A nanobody against a Bacteroidota antibiotic biosynthesis monooxygenase

A proline, its side chain closed back onto its own backbone, sat in a loop just after two lysines and a glutamate. That loop and the neighbouring helices formed the site approached by a nanobody on the target, an antibiotic biosynthesis monooxygenase from Bacteroidota. Every structure and change in binding described here was computed, and none was measured.

The target sequence was: MEKEVIVKWTIKETETAEILKLLPALAEATKKEPGNVYYAIYQSETNPHELILHERYTDAQAQEDHKNSAHYQAIVAGKIIPHLEAREVYVVKQLF

The starting nanobody was: QVQLQESGGGLVQAGGSLRLSCAASGRTSGITAMGWFRQAPGKEREFVATVFFGTGKIVYADFVKGRFTLSRDNAKNMVYLQMNSLKPEDTAVYYCGAWRQGGLGSTERTKRYWGQGTQVTVSS

Predicted starting complex, target first:
Amino acid sequence: MEKEVIVKWTIKETETAEILKLLPALAEATKKEPGNVYYAIYQSETNPHELILHERYTDAQAQEDHKNSAHYQAIVAGKIIPHLEAREVYVVKQLF
Amino acid sequence: QVQLQESGGGLVQAGGSLRLSCAASGRTSGITAMGWFRQAPGKEREFVATVFFGTGKIVYADFVKGRFTLSRDNAKNMVYLQMNSLKPEDTAVYYCGAWRQGGLGSTERTKRYWGQGTQVTVSS
Repeated sequence: MEKEVIVKWTIKETETAEILKLLPALAEATKKEPGNVYYAIYQSETNPHELILHERYTDAQAQEDHKNSAHYQAIVAGKIIPHLEAREVYVVKQLF
Repeated sequence: QVQLQESGGGLVQAGGSLRLSCAASGRTSGITAMGWFRQAPGKEREFVATVFFGTGKIVYADFVKGRFTLSRDNAKNMVYLQMNSLKPEDTAVYYCGAWRQGGLGSTERTKRYWGQGTQVTVSS
């Protein structure tokens, strides 16, 4: 069963520029995961410090593999999460 | 699968230096990244540094602040962590990690491997 999540990151204002520099490498590595179906990062047009991530994985194990990946551990856990003011995760199911 | 052997840990005075080594063996052809993590007693395992083989990019934890340098021997699937200006708070077991990922169209799942760790102790 596919796993799909929408994530909102609210970044500390002083850290946004540096975090944006990390995103191309994160996205490139994630899209190469055999279990990643979809991965996109959006920036809010009204608040540059808010990002939305849309992620889809082939199953629960593929999502867990993503969390254990080198790029997640180094970039997301190691460099990004410490500079977030808020992190909201929505586990979702596509209805239409 | 992949076996990882760390070496180079030990006891050192504050301000001193150590060089950690990690050799990957076994099924190494699919390794896409190698790096270092550390765990002090009573704390969670913490990211230190990782090199991504495809791009050569290296990412360091914020606390490193230029004191540690990760390097890679491209021919040997080895990584090294040169640790300078060591502080007592750097005391931990240092673990080498390696990641294998299947390519596009592969059924092989992403796997993460750890070494057994090497103790680094920094005395004041």

Numbering is sequential along each chain, without antibody conventions. Mutations were always in the nanobody, and each mutant was compared with its parent, the best design up to that point.

At the outset, the nanobody's framework residues Phe37 and Phe47 lay against the target's Gln73, Ala74 and Gly78, while its Tyr60 and Asp62 held the target's Lys79. CDR2 reached the target's Ala25, Ala70 and His71, and CDR3 ran along the stretch from Asp59 to Ala70.

R109Y/R112Q, in CDR3, was predicted to be severely damaging. Arg109 had formed salt bridges with the target's Asp59 and Asp65, and Arg112 had hydrogen-bonded to its Asn68. The mutant had no reliable placement on the target. Tyrosine cannot supply the charge those acids attract, a plausible cost, though the mutations were not separated.

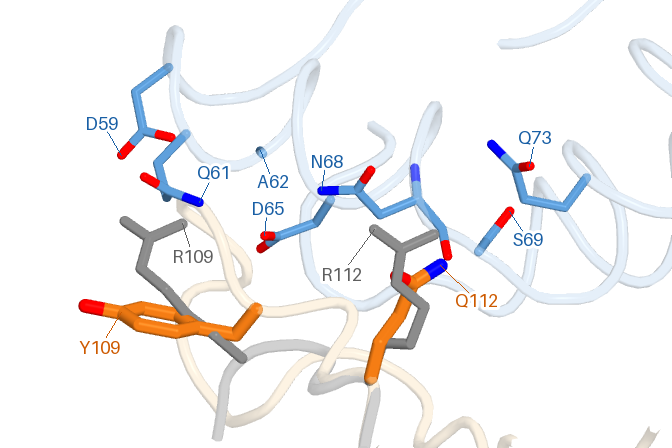
R109Y/R112Q overlaid on the parent's pose near target Asp59, Asp65 and Asn68, with old side chains gray, new ones orange and target residues blue. Each close-up shows one of several predicted models, with close polar atoms joined by dashes; the description keeps to bonds found in a majority of the models.

G102Y/T110I was predicted to bind far worse. Both CDR3 positions had only grazed the target's Pro34, with Thr110 also brushing Asp65. No convincing complex emerged, and such faint contacts did not explain why.

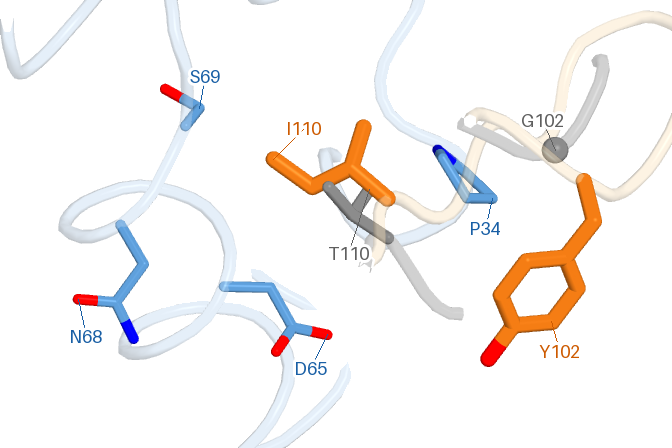
G102Y/T110I overlaid on the parent's pose near target Pro34 and Asp65.

For G103L/R109H, the prediction was strongly deleterious. In CDR3, Gly103 had scarcely met the target's Pro34, while Arg109 had paired with its aspartates. The mutant's position was uncertain, perhaps because histidine is shorter than arginine and mostly uncharged.

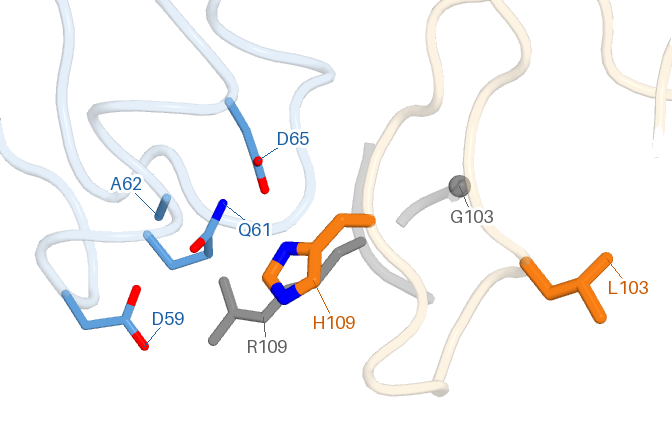
G103L/R109H with target Asp59, Gln61 and Asp65.

T110F/R112K was predicted to weaken binding greatly. It put an aromatic ring where threonine had skimmed the target's Pro34 and Asp65, and changed the partner of its Asn68. Keeping the positive charge was not enough to preserve a dependable pose.

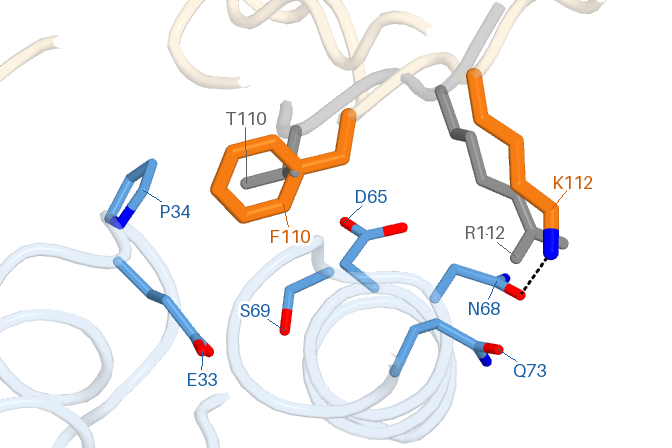
T110F/R112K with target Pro34, Asp65 and Asn68.

Q101T/R112I was also predicted to be highly damaging, with no settled pose. Gln101, in CDR3, had lightly touched the target's Glu33. Isoleucine cannot make the side-chain hydrogen bond that Arg112 had offered the target's Asn68, which may have contributed.

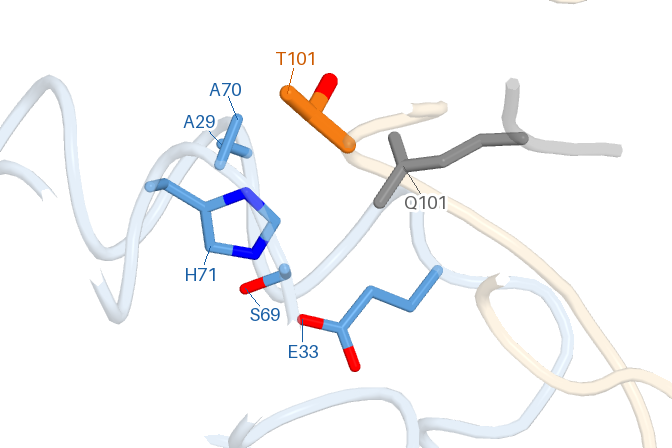
Q101T overlaid on the parent's pose near target Glu33 and Ser69.

K57F/L104P was predicted to be beneficial and became the parent. In CDR2, Phe57 rested on the target's Ala25 as lysine had, and the nanobody's Phe52 gained contact with Ile75. Neither leucine nor proline at CDR3 position 104 touched the target steadily. A nonpolar ring may suit the alanine's methyl group, and proline may stiffen the loop, but the credit could not be divided.

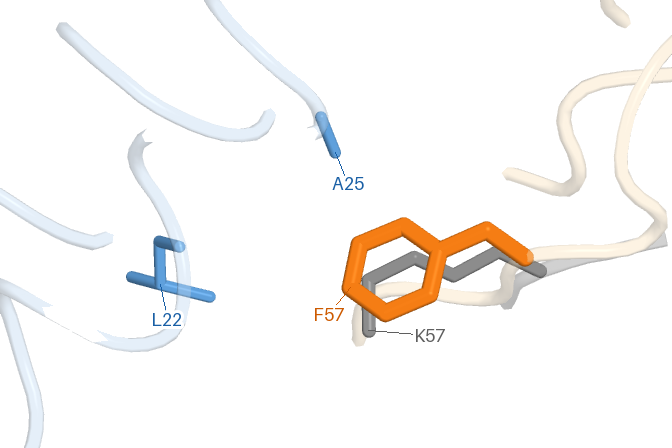
K57F with target Leu22 and Ala25.

F52H/R109I was predicted to bind much worse, and could not be placed with confidence. Phe52, in CDR2, had covered the target's Ala70, His71 and Ile75. The mutant made this ring more polar and left the target's aspartates without their arginine, and either change could have been costly.

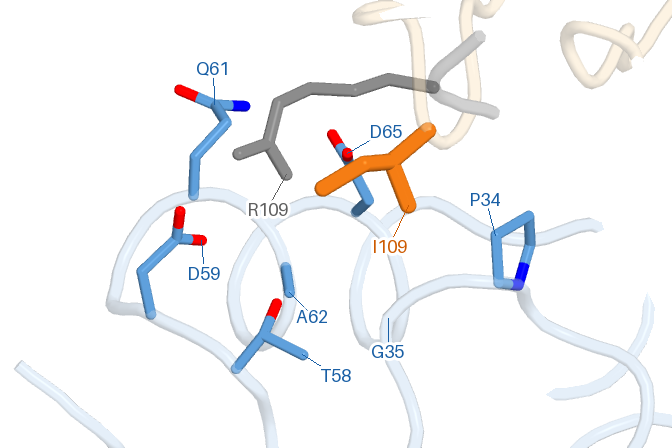
R109I with target Asp59, Gln61 and Asp65.

G102S/S106T, a modest change in CDR3, was predicted to be deleterious. Ser102 still grazed the target's Pro34 but no longer its Lys32, and Thr106 lost serine's faint touch on Pro34. These small differences hardly accounted for the result, although the loop may have needed glycine's flexibility.

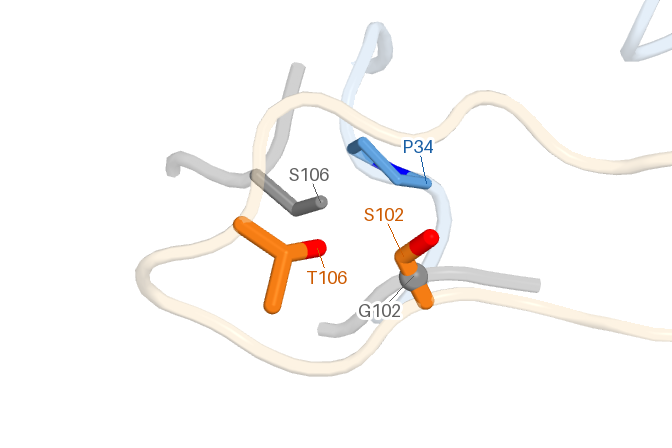
G102S/S106T with target Pro34.

W99I/G102W was predicted to weaken binding sharply, leaving no trustworthy pose. Trp99, in CDR3, had lain across the target's Ser69 and Ala70 and hydrogen-bonded to the backbone of Asn68. Isoleucine has neither the broad ring nor its hydrogen-bond donor, while the new tryptophan added bulk near the target's Pro34.

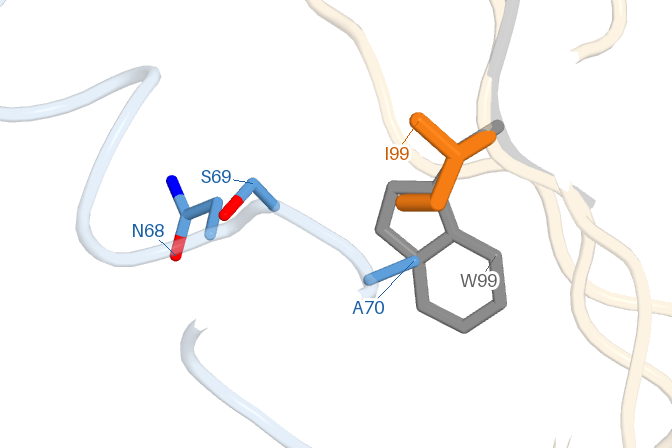
W99I overlaid on the parent's pose near target Asn68, Ser69 and Ala70.

G54D/R112Q was predicted to be advantageous, and both mutations were carried forward. Where glycine had made no lasting contact, Asp54 in CDR2 formed a salt bridge with the target's Lys32, despite the like charge of Glu28 nearby. Gln112 kept the packing and hydrogen bond to the target's Asn68, and the nanobody's Pro104 settled against Lys32. Arginine was evidently dispensable at 112, which cast suspicion on R109Y in the earlier pairing with R112Q.

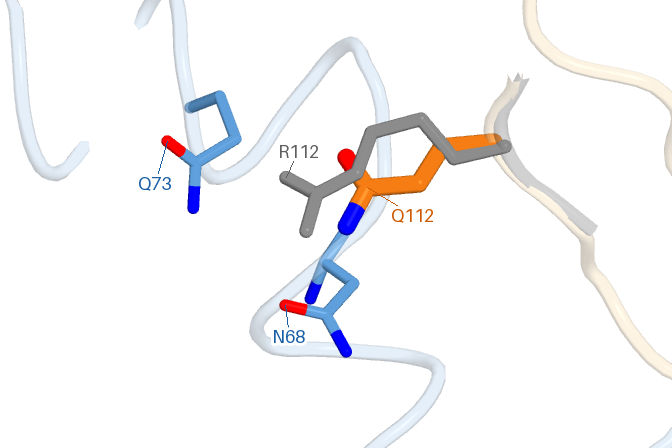
R112Q with target Asn68 and Gln73.

With W99V/Q112L, predicted binding became far worse. Val99 still met the target's Ser69 and Ala70, but both mutated positions lost their hydrogen bonds to Asn68, which Leu112 only brushed. The nanobody's Gln101 and Pro104 also slipped off the target's Pro34 and Lys32, respectively. Nonpolar side chains seemed poor partners for the asparagine's polar groups.

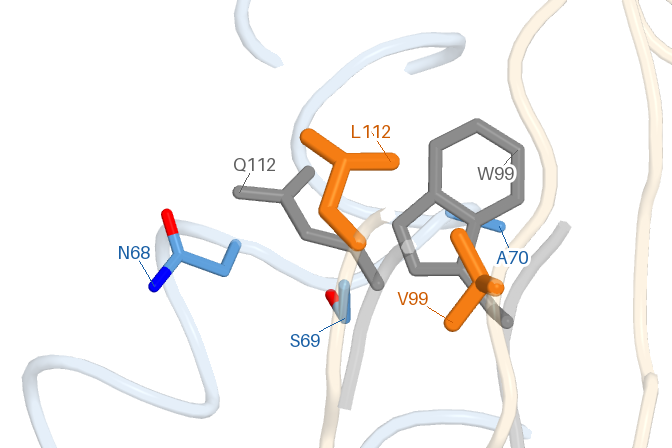
W99V/Q112L with target Asn68, Ser69 and Ala70.

T107S/T110I was predicted to strengthen binding and gave the next parent. CDR3 position 107 made no stable contact either way. Thr110 had by now rested on the target's Ser69, and Ile110 extended that packing to Glu33 and Asp65, probably using their carbon atoms. The nanobody's Gly105 gained a backbone hydrogen bond with the target's Pro34, although Gln101 stopped packing on Glu33. T110I had failed earlier, but alongside G102Y and in another parent.

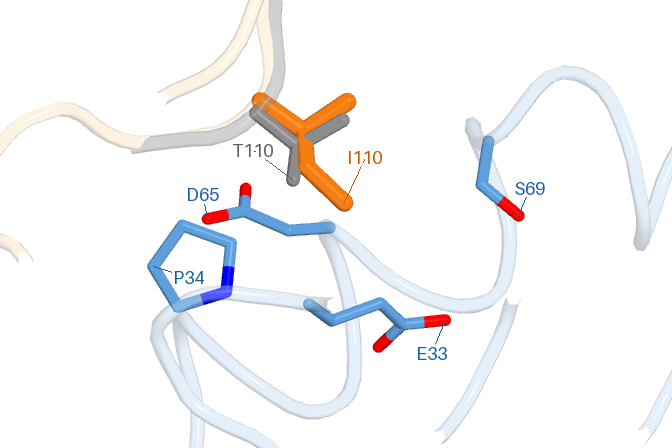
T110I with target Glu33, Asp65 and Ser69.

G103P/S106R was predicted to be damaging. Pro103 lost glycine's light contacts with the target's Lys32, Glu33 and Pro34, and Arg106 merely grazed Pro34, as serine had. The nanobody's Ile110 also came off the target's Ser69, suggesting that the loop had shifted.

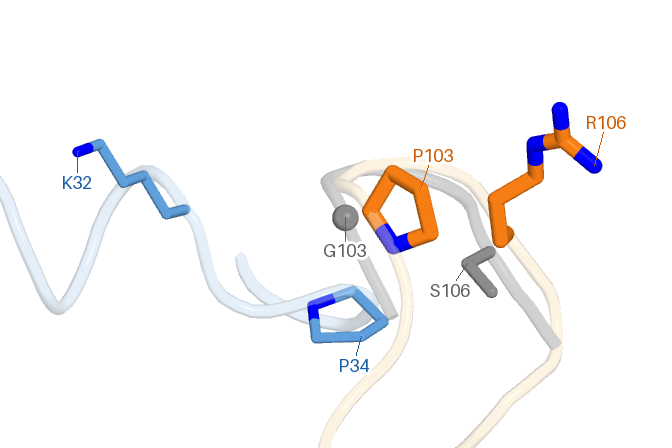
G103P/S106R with target Lys32 and Pro34.

S106V/Q112H was predicted to bind worse. In this parent, Gln112 packed on the target's Asn68 and hydrogen-bonded to Gln73, and histidine kept only the packing. Val106 drifted from the target's Pro34. The nanobody's Pro104 and Gly105 lost their hold on the target loop, and Ile110 left Asp65, so the disturbance spread along CDR3.

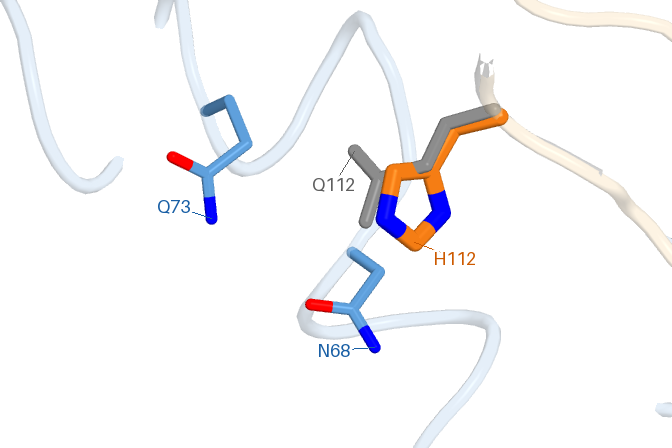
Q112H with target Asn68 and Gln73.

The prediction for G103L/R109Y was deleterious. Leu103 made no steady contact with the target loop. Tyr109 only skimmed the target's Asp59, Ala62 and Asp65, giving up arginine's packing on Gln61 and salt bridge with Asp65. A new hydrogen bond from the backbone of the nanobody's Ile110 to that aspartate apparently did not compensate.

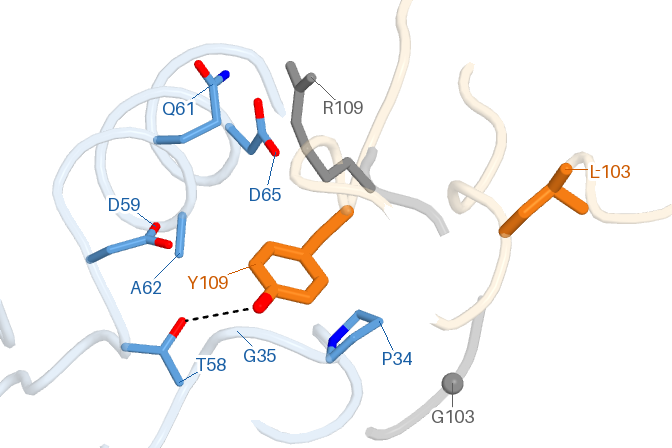
G103L/R109Y with target Asp59, Gln61 and Asp65.

P104L/I110Y was predicted to weaken binding. The restored leucine missed the target's Lys32, and the nanobody's Gly105 lost its bond to Pro34, consistent with proline shaping the loop. Tyr110 stayed on the target's Ser69 and hydrogen-bonded to the backbone of Ala70, but abandoned Glu33 and Asp65.

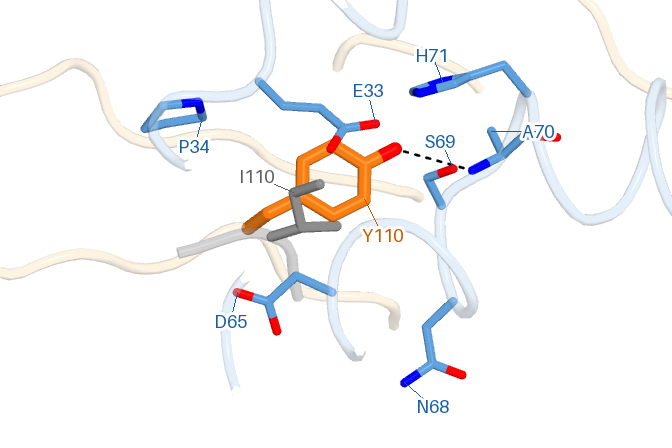
I110Y with target Glu33, Asp65, Ser69 and Ala70.

D54I/I110V was likewise predicted to be damaging. Ile54 traded the salt bridge with the target's Lys32 for a glancing touch. Val110, one carbon smaller than isoleucine, kept the target's Asp65 and Ser69 but fell short of Glu33. Relief from repulsion by the target's Glu28 seemingly did not offset these losses.

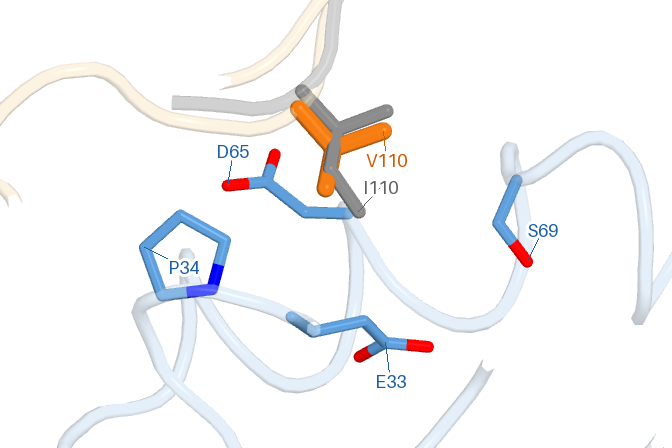
I110V with target Glu33, Asp65 and Ser69.

T50F/F52T, a swap within CDR2, was predicted to bind far worse. Thr50 had just brushed the target's Ala70 and Ala74, whereas Phe50 packed on both, along with His71 and Ile75. Thr52, however, lost contact, and the nanobody's Phe47 left the target's Gly78. Covering much the same patch from another position may have unseated the framework.

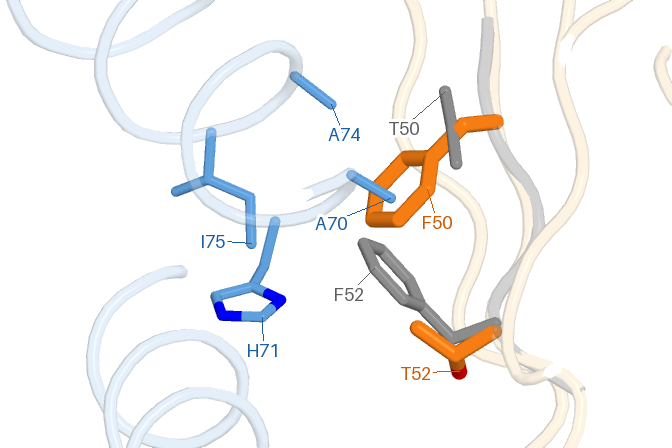
T50F/F52T with target Ala70, His71, Ala74 and Ile75.

G102Y/Q112N was predicted to be deleterious. Tyr102 touched the target's Lys32 and Pro34 as lightly as glycine had. The shorter Asn112 bonded to the backbone of the target's Asn68 but no longer reached Gln73. The nanobody's Thr50 gained packing on the target's Ala74, while Gln101 moved from Pro34 to Glu33 and Gly105 lost its bond to Pro34.

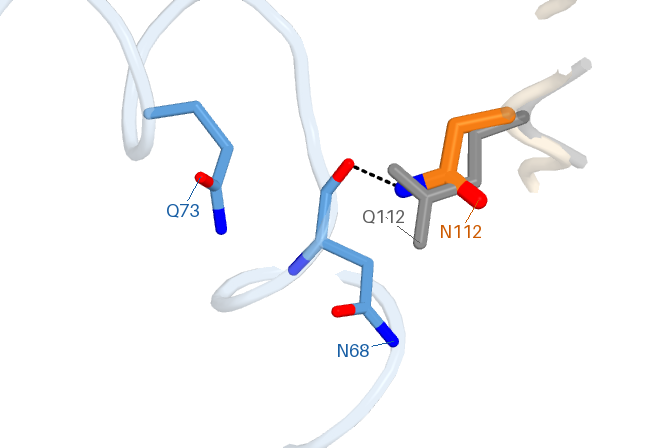
Q112N with target Asn68 and Gln73.

The best design overall carried G54D/K57F/L104P/T107S/T110I/R112Q. It had a confidently modelled interface and was predicted to bind far better than the starting nanobody.

Its sequence was: QVQLQESGGGLVQAGGSLRLSCAASGRTSGITAMGWFRQAPGKEREFVATVFFDTGFIVYADFVKGRFTLSRDNAKNMVYLQMNSLKPEDTAVYYCGAWRQGGPGSSERIKQYWGQGTQVTVSS

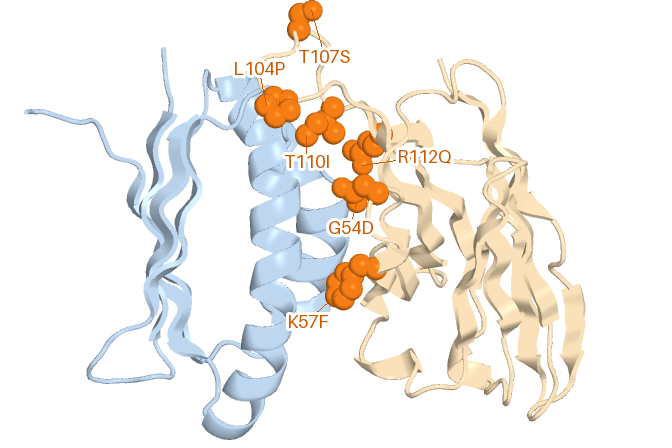
The final complex, with the target pale blue, the nanobody pale orange and side chains that differ from the start as orange spheres.

Because mutations came in pairs, the preferences at single positions remained inferences. Against the target's helical surface, the predictions favored aromatic rings: Phe52 over Ala70, His71 and Ile75, Phe57 on Ala25, and Trp99 over Ser69 and Ala70 with its bond to Asn68. The framework's Phe37, Phe47, Tyr60 and Asp62 supported the interface from the target's Gln73 to His83, but were never varied.

Around that surface, the predictions favored matched charges, with the nanobody's Asp54 facing the target's Lys32 and its Arg109 facing Asp65. They favored glutamine at 112 to span the target's Asn68 and Gln73, isoleucine at 110 to reach from Glu33 to Ser69, and proline at 104 against Lys32. They disfavored removing Arg109, replacing or moving the rings at 52 and 99, putting nonpolar side chains at 112, and enlarging Gly102, Gly103 or Ser106 where CDR3 passed the target's Pro34.